# Mutations in an antibody against the helical face of a metagenomic protein

The surface this antibody covers is mostly helical: the target's first helix, the chain terminus leading into it, and a helical stretch later in the sequence. The target is a squalene cyclase N-terminal domain-containing protein from a marine sediment metagenome, possibly one domain of it.

Target sequence: MKALLDLLTERQRQSGMWSADHDDGHTSQDWDRFIRCRLDEFYSDNPGGGTTPERRRRELMIHIAALALAALEADDRGGLAMRT

Starting heavy-chain and light-chain variable domains: VH: QVQLQESGPGLVKPSETLSLTCTVSGGSISGMFIAWGWIRQPPGKGLEWIGSIFYFGITYYNPSLKSRVTISVDTSKNQFSLKMNSMTAADTAVYYCARELIVSMGDDPGDSTSFFDYWGQGTLVTVSS VL: QSALTQPPSVSGAPGQRVAISCTGSSATIGEHNYVHWYQQLPRTAPKLLIYGGSIRASGVPDRFSGSQSGTSASLVITGLQPEDEADYFCQSLDTSKDAIVFGTGTKVTVL

Backbone model:
Amino acid sequence: MKALLDLLTERQRQSGMWSADHDDGHTSQDWDRFIRCRLDEFYSDNPGGGTTPERRRRELMIHIAALALAALEADDRGGLAMRT
Amino acid sequence: QVQLQESGPGLVKPSETLSLTCTVSGGSISGMFIAWGWIRQPPGKGLEWIGSIFYFGITYYNPSLKSRVTISVDTSKNQFSLKMNSMTAADTAVYYCARELIVSMGDDPGDSTSFFDYWGQGTLVTVSS
Amino acid sequence: QSALTQPPSVSGAPGQRVAISCTGSSATIGEHNYVHWYQQLPRTAPKLLIYGGSIRASGVPDRFSGSQSGTSASLVITGLQPEDEADYFCQSLDTSKDAIVFGTGTKVTVL
């Protein structure tokens, strides 16, 4: 339950920041790069303070899952196909 | 205005299956940030969550009831339903359907919560021989 | 047993302040696990009062307030009125069970 709620609300937050037109401007390689970028930031030599490593990892997984969902939504609209 | 109404038999024999339907009016059952819940209350006692369903079919159940509960949705009828097998006298209660609203409380991932903002009026189900 | 414990009853005279506790655990109440409150008048369905620990639902008077800290939450009614005589339930998510849980309930009596 909690995992699905977290995914849905993170995806909503991202769609409030980025339009469908913005997301449709990305290639499949761009979405791959966004996910790799989030992984790299997590394993940086300054991972941030104030939360536990377990909480930080959960937040990362939710963020990555929402990025993957955004990529699938863009694919359904034909955005990825329009770029290839 | 969204309204919920429970319907089904008020009397169930021991060992039989309860079947209830909730009809949603004044709004669509198909909301991404909405789940649909069943909650029961034995007379003079507290509230017990039975389970919730999203319009796309994902369900969550109270672990203590999961083995005998099925919740389903029919988006074409704007309805969701409860089936509960093997009813006993302990299952005598008022049964409510409710809308579960899902929100984010902050800017951080993983800060989601849900609560029941609209309730049906409830239907009493008595289990008696 | 409920994972959220409330006192069975509290009472106060009109105009007084009453507080209802909701005691949980690290699995039910915390920084990212919010408490909601419901009022149930006699022979009626529950009604949402407070969500997200402290946010009043639409149409709820400002004499109702909520807070949470650690593994506990509180509902406070100031300026207690006769119509506030009802049962009150807290609710959260038990993350250890992946299940919605309601508190044991508190009857508020207006003297």

Numbering is sequential along each chain. All structures and binding effects here are computed predictions, not experimental findings. Each mutant is compared with the parent sequence, the best design up to that point.

## 1. Heavy-chain position 110

The first mutation is G to S at position 110, in CDR-H3, where the glycine backbone hydrogen-bonds to target K2 and R55. What it does to predicted binding is weaken it. The mutant has no reliable pose; the loop may need glycine's compactness or backbone freedom.

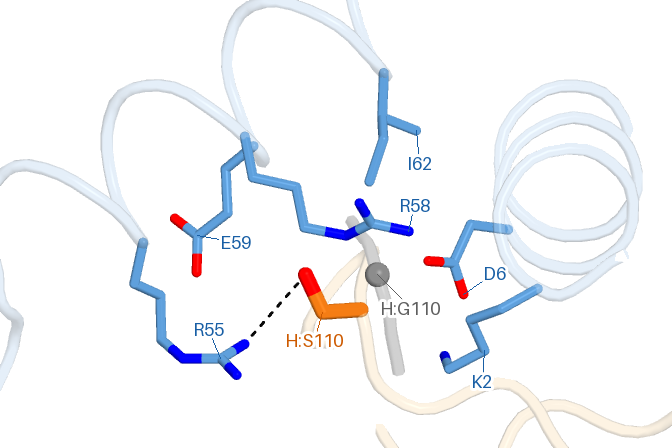
Heavy-chain G to S at position 110, with the old side chain gray, the new one orange and target residues, including K2 and R55, blue. These views use one predicted model apiece and draw its polar contacts as dashes; the text counts only contacts that most of the models share.

## 2. Light-chain position 98

This mutant carries D to M at position 98, in CDR-L3. The aspartate touches target M1 and hydrogen-bonds to the backbone of M1 and K2. On this prediction, methionine would make binding weaker. Placement becomes uncertain, plausibly because methionine cannot replace a carboxylate as a partner for backbone amides.

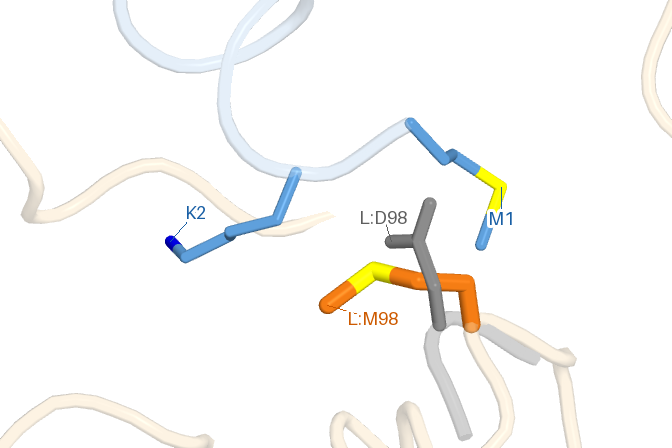
Light-chain D to M at position 98, with target M1 and K2.

## 3. Heavy-chain 112 and light-chain 32

Heavy-chain S to Q at position 112 accompanies light-chain H to Q at position 32. The CDR-H3 serine hydrogen-bonds to target K2 and D6 and lies against L5 and T9; the CDR-L1 histidine contacts and hydrogen-bonds to target R55. With both mutations, affinity will probably decrease sharply. No dependable pose emerges, and either glutamine could be disrupting a polar contact.

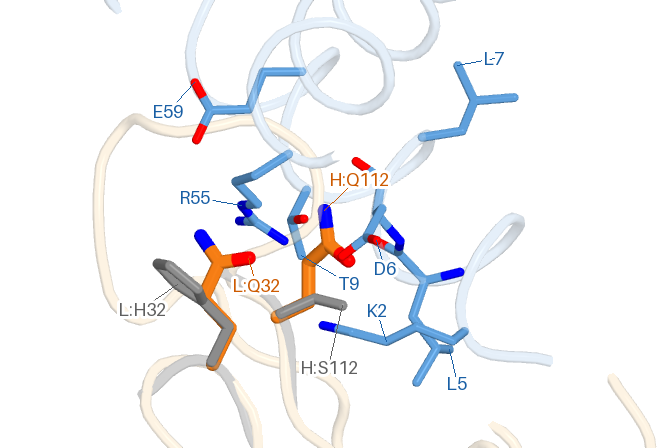
Glutamines at heavy-chain 112 and light-chain 32, overlaid on the parent pose near target D6 and R55.

## 4. Heavy-chain position 102

The mutation is I to R at position 102, where the CDR-H3 isoleucine rests on target L5. What arginine does to predicted binding is weaken it greatly. The complex is poorly defined, perhaps because a long, charged side chain suits this hydrophobic contact badly.

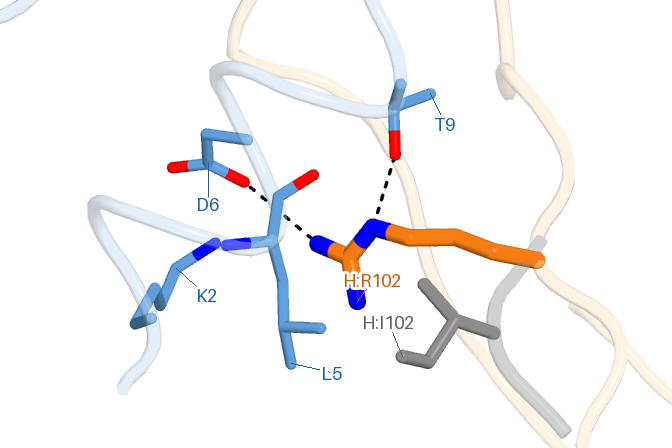
Heavy-chain I to R at position 102, near target L5 and T9.

## 5. Heavy-chain positions 102, 104 and 112

This mutant combines I to P at position 102, S to Y at position 104 and S to N at position 112. I102 touches target L5, S104 touches T9, and S112 bonds to K2 and D6. On this prediction, the set would make binding much weaker. No convincing arrangement remains. Proline might distort the loop, or the larger residues might crowd the helix.

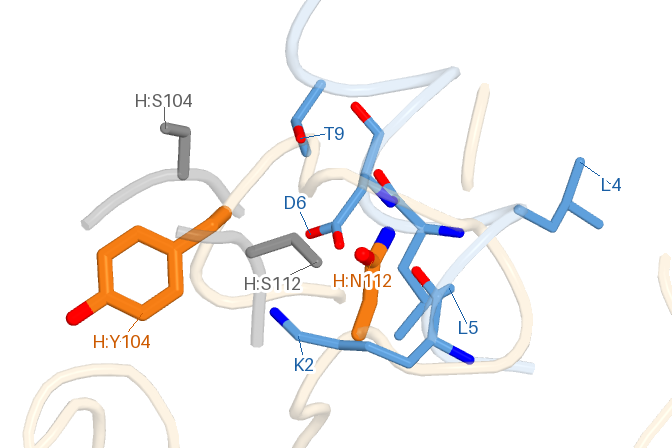
Heavy-chain S to N at position 112 and S to Y at position 104, overlaid on the parent pose near target D6 and T9.

## 6. Heavy-chain position 33

The mutation is F to Y at position 33, in CDR-H1, whose ring lies against target L8 and Q12. With tyrosine, affinity will probably increase, and this mutant becomes the parent sequence. The ring keeps its partners, while light-chain D98 loses its bond to the target K2 backbone. A hydroxyl may suit the polar surroundings of Q12, but the contacts do not explain the gain.

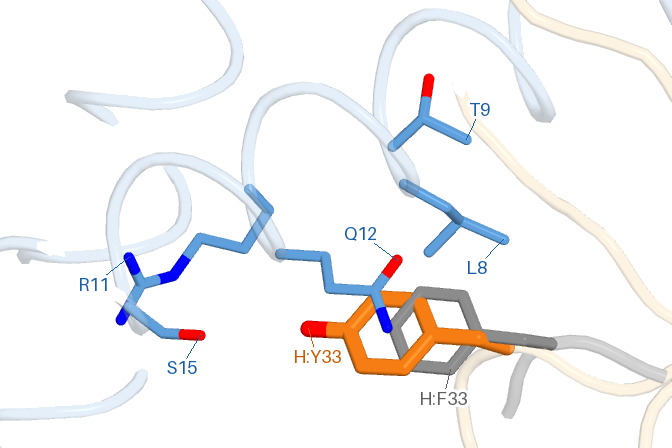
Heavy-chain F to Y at position 33, with target L8 and Q12.

## 7. Heavy-chain position 112

S to Q at position 112 now appears alone, replacing the serine bonded to target K2 and D6. What it does to predicted binding is weaken it severely. The antibody cannot be placed with confidence. Glutamine can also hydrogen-bond, so the likely difficulty is its length, so close to the helix.

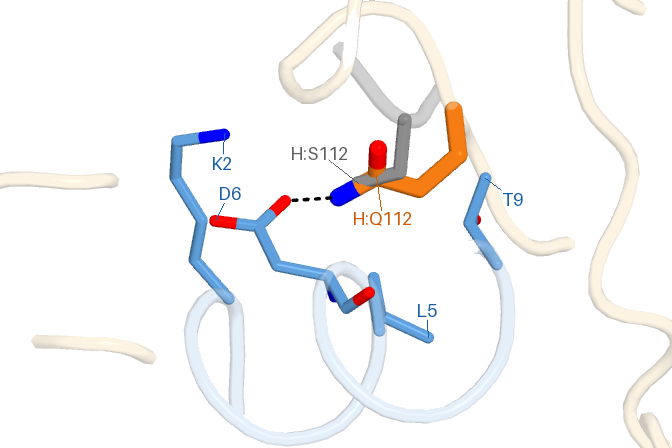
Heavy-chain S to Q at position 112, with target K2, L5, D6 and T9.

## 8. Heavy-chain 60 and light-chain 98

Heavy-chain Y to D at position 60 joins light-chain D to R at position 98. The CDR-H2 tyrosine covers target M1 and L4, and the aspartate bonds to the M1 backbone. On this prediction, the pair would make binding far weaker. The pose is unresolved. Losing the aromatic cover could be responsible, as could placing positive charge beside the target's amino terminus.

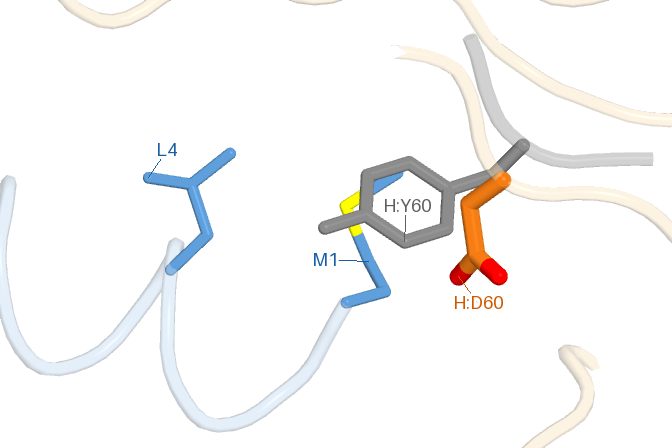
Heavy-chain Y to D at position 60, with target M1 and L4.

## 9. Heavy-chain 109 and 110, light-chain 96

The heavy-chain mutations are P to V at position 109 and G to D at position 110, with light-chain S to N at position 96. P109 touches target E10, E59 and I62, both heavy-chain backbones bond to R55, and S96 has no stable contact. With these mutations, affinity will probably decrease.

V109 meets target E59, I62 and H63, and heavy-chain D108 and D110 form salt bridges with R55. However, the backbone bonds to R55 disappear, as does that from heavy-chain S112 to target D6. Loop geometry may matter more than added charge pairing.

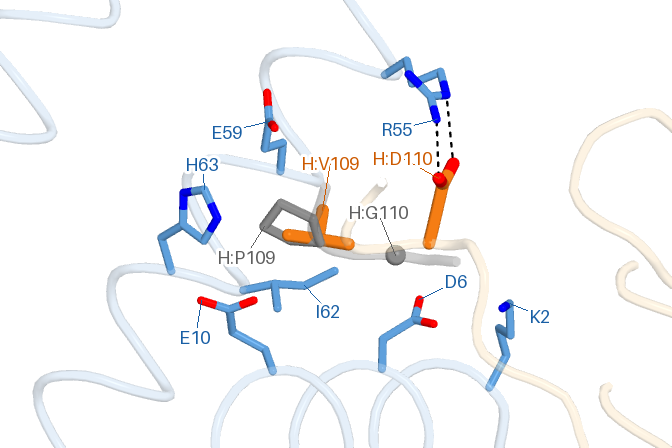
Heavy-chain P to V at position 109 and G to D at position 110, near target R55, E59 and I62.

## 10. Heavy-chain positions 60, 111 and 112

This mutant has Y to V at position 60, D to N at position 111 and S to Y at position 112. Y60 covers target M1 and L4, D111 grazes K2, D6 and R55, and S112 bonds to K2 and D6. What the combination does to predicted binding is weaken it greatly. No trustworthy pose results. Bulk at 112 is a plausible cause, though not an isolated one.

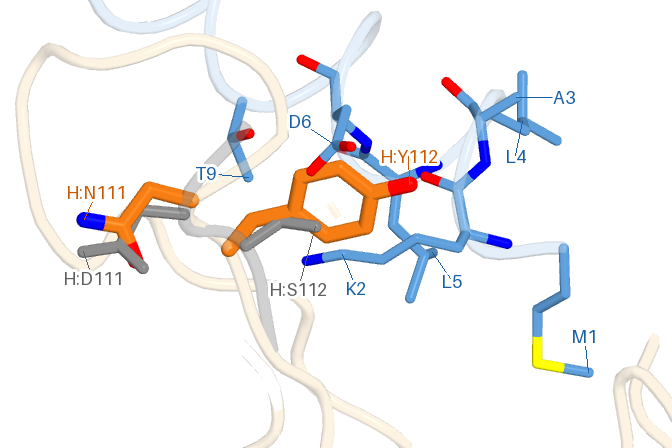
Heavy-chain S to Y at position 112 and D to N at position 111, overlaid on the parent pose near target K2 and D6.

## 11. Heavy-chain 33 and 112, light-chain 93

Heavy-chain Y to W at position 33 and S to R at position 112 accompany light-chain L to G at position 93. The old residues contact, respectively, target L8 and Q12, the helix around D6, and M1 and K2. On this prediction, binding would be much weaker. Placement is again doubtful; crowding at the heavy-chain sites and lost leucine packing could each contribute.

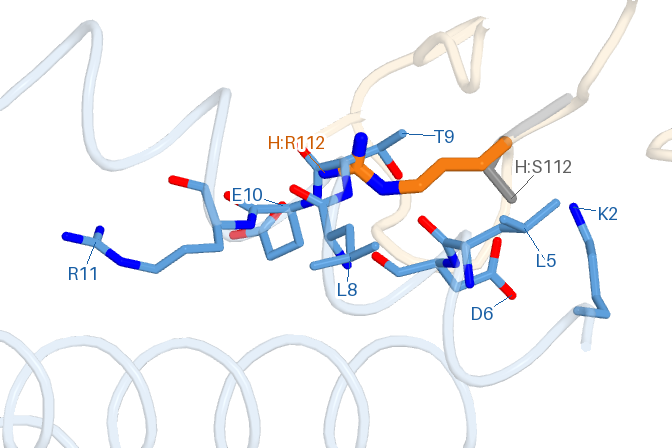
Heavy-chain S to R at position 112, overlaid on the parent pose near target L5, D6 and T9.

## 12. Heavy-chain positions 104, 110 and 114

The mutations are S to R at position 104, G to F at position 110 and S to F at position 114. S104 touches target T9, G110 bonds to R55, and S114 brushes L5. In that event, affinity will probably fall steeply. The prediction settles on no clear pose, suggesting that CDR-H3 cannot accommodate this much combined bulk.

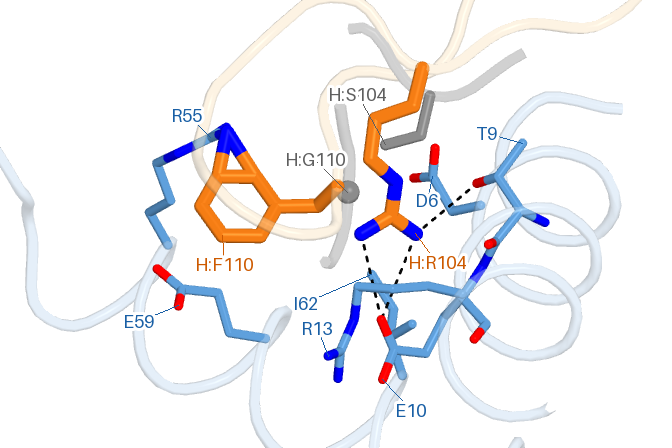
Heavy-chain G to F at position 110 and S to R at position 104, near target T9 and R55.

## 13. Heavy-chain positions 56 and 104

F to L at position 56, in CDR-H2, is paired with S to N at position 104. F56 has no persistent target contact, while S104 touches T9. What the pair does to predicted binding is strengthen it, and both mutations enter the parent sequence.

N104 still meets target T9, and L56 makes no steady contact. Heavy-chain M32 shifts from target L8 to R11 and Q12, and heavy-chain F54 gains M1, while heavy-chain Y33 loses L8 and Y60 loses L4. The antibody may be reseating on the helix, but neither mutation can be credited alone.

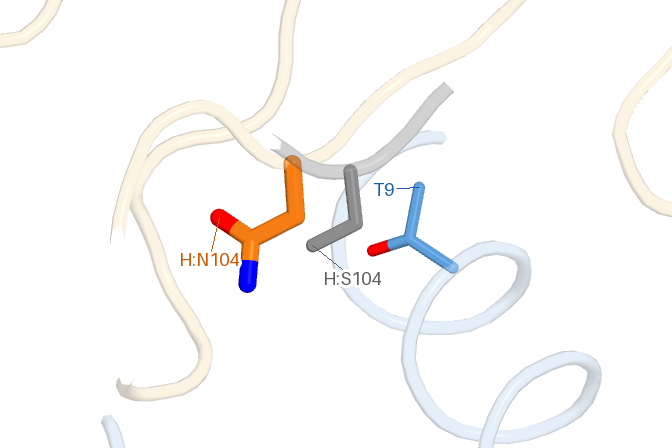
Heavy-chain S to N at position 104, with target T9.

## 14. Heavy-chain positions 109 and 110

P to V at position 109 and G to D at position 110 return as a pair. The proline now rests on target I62 and H63, and the glycine bonds to K2 and R55. On this prediction, the pair would make binding weaker. V109 touches target E59 and I62. D110 forms a salt bridge with R55 but loses the backbone bond to it and approaches E59, whose like charge may offset the attraction.

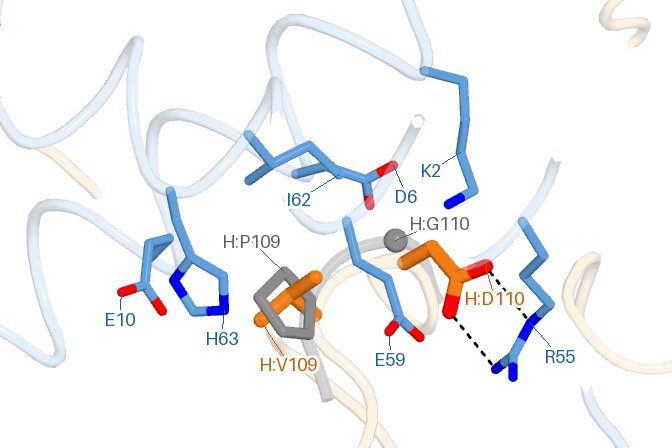
Heavy-chain P to V at position 109 and G to D at position 110, near target R55, E59 and H63.

## 15. Heavy-chain position 110

G to D at position 110 is made alone, replacing the glycine bonded to target K2 and R55. With aspartate, affinity will probably decrease. The R55 salt bridge and unfavorable approach to E59 recur, and heavy-chain D111 loses its backbone bond to target D6. Since neutral serine also lowers predicted binding, the loss of glycine itself is the likelier common cause.

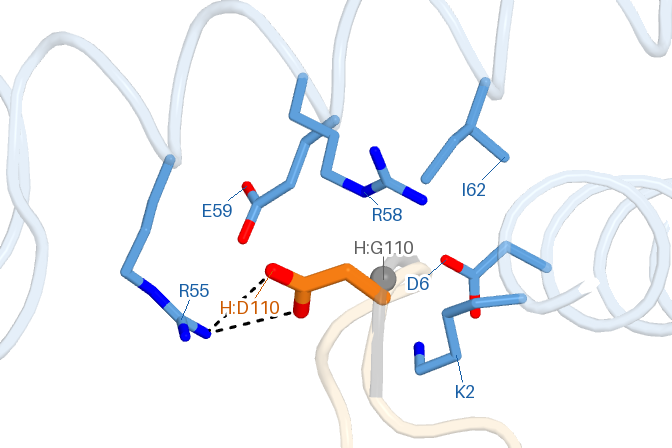
Heavy-chain G to D at position 110, with target K2, R55 and E59.

## 16. Heavy-chain positions 100, 109 and 110

E to L at position 100 joins P to V at position 109 and G to D at position 110. E100 has no lasting target contact, P109 touches I62 and H63, and G110 bonds to K2 and R55. What they do to predicted binding is weaken it. L100 also lacks steady contact, and D110 again sits between target R55 and E59. The leucine apparently cannot compensate for the missing glycine.

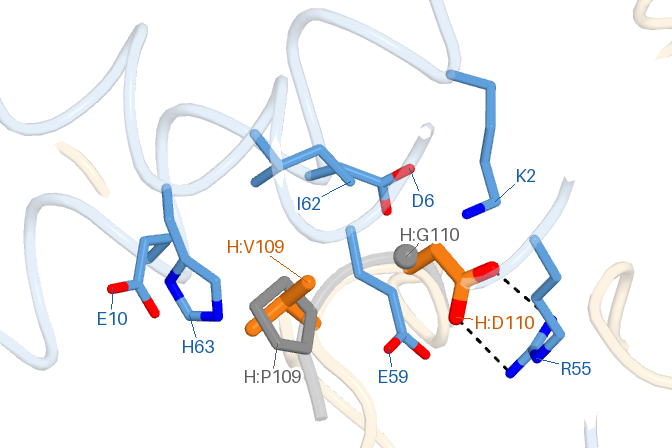
Heavy-chain P to V at position 109 and G to D at position 110, near target K2, R55 and I62.

## 17. Heavy-chain 57, light-chain 32 and 96

Heavy-chain G to N at position 57 accompanies light-chain H to Y at position 32 and S to N at position 96. Only H32 steadily touches the target, at R55. On this prediction, the set would make binding stronger, and it passes into the parent sequence.

Y32 lies against target R55, neither asparagine makes a stable contact, and heavy-chain Y60 regains target L4. Tyrosine may offer the arginine a better aromatic face, although its contribution is not isolated.

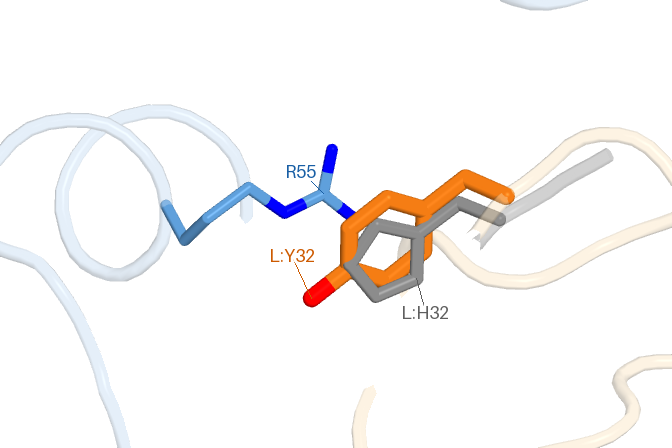
Light-chain H to Y at position 32, with target R55.

## 18. Heavy-chain position 108

The mutation is D to R at position 108, where the aspartate lies against the like-charged target E59. With arginine, affinity will probably stay about the same, so the parent sequence is retained. R108 forms a salt bridge with E59 and touches target T51. The cost of desolvating and ordering its long side chain may cancel the benefit.

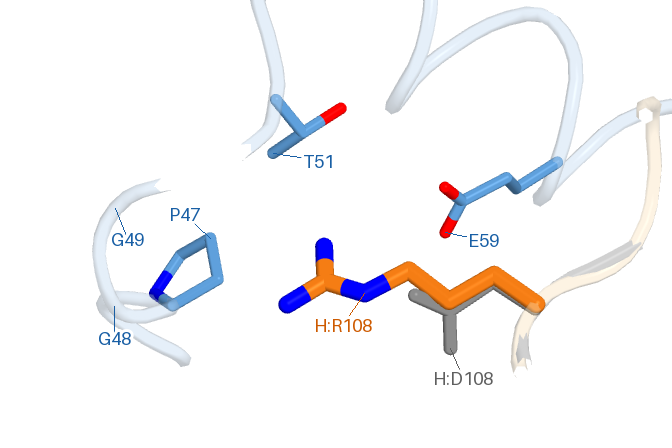
Heavy-chain D to R at position 108, with target T51 and E59.

## The best design and what the target favors

The best design is mutant 17, predicted to bind far better than the starting antibody, with a confidently modelled interface. It carries heavy-chain Y33, L56, N57 and N104, and light-chain Y32 and N96.

Final sequence: VH: QVQLQESGPGLVKPSETLSLTCTVSGGSISGMYIAWGWIRQPPGKGLEWIGSIFYLNITYYNPSLKSRVTISVDTSKNQFSLKMNSMTAADTAVYYCARELIVNMGDDPGDSTSFFDYWGQGTLVTVSS VL: QSALTQPPSVSGAPGQRVAISCTGSSATIGEYNYVHWYQQLPRTAPKLLIYGGSIRASGVPDRFSGSQSGTSASLVITGLQPEDEADYFCQSLDTNKDAIVFGTGTKVTVL

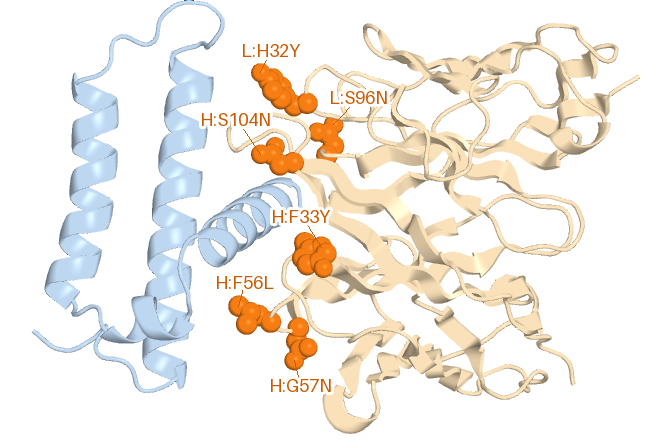
The final complex, with the target pale blue, the antibody pale orange and side chains that differ from the start as orange spheres.

The predictions favor hydrophobic and aromatic cover for the target's first helix. Heavy-chain W49, F54, I58, Y60 and I102, with light-chain L93 and I100, cover target M1, L4 and L5. Heavy-chain Y55 touches target L8 and hydrogen-bonds to E73. Tyrosine is preferred to phenylalanine at heavy-chain 33, beside target Q12. Light-chain Y32 against target R55 and heavy-chain N104 against T9 are supported only in combination with other mutations.

Close to target K2, D6 and R55, the predictions favor small residues: glycine at heavy-chain 110 and serine at 112. They also favor aspartate at light-chain 98, bonded to the target M1 backbone. They disfavor enlarging heavy-chain 110 or 112 and placing arginine at heavy-chain 102, and none of the added salt bridges to target R55 or E59 brings a predicted gain.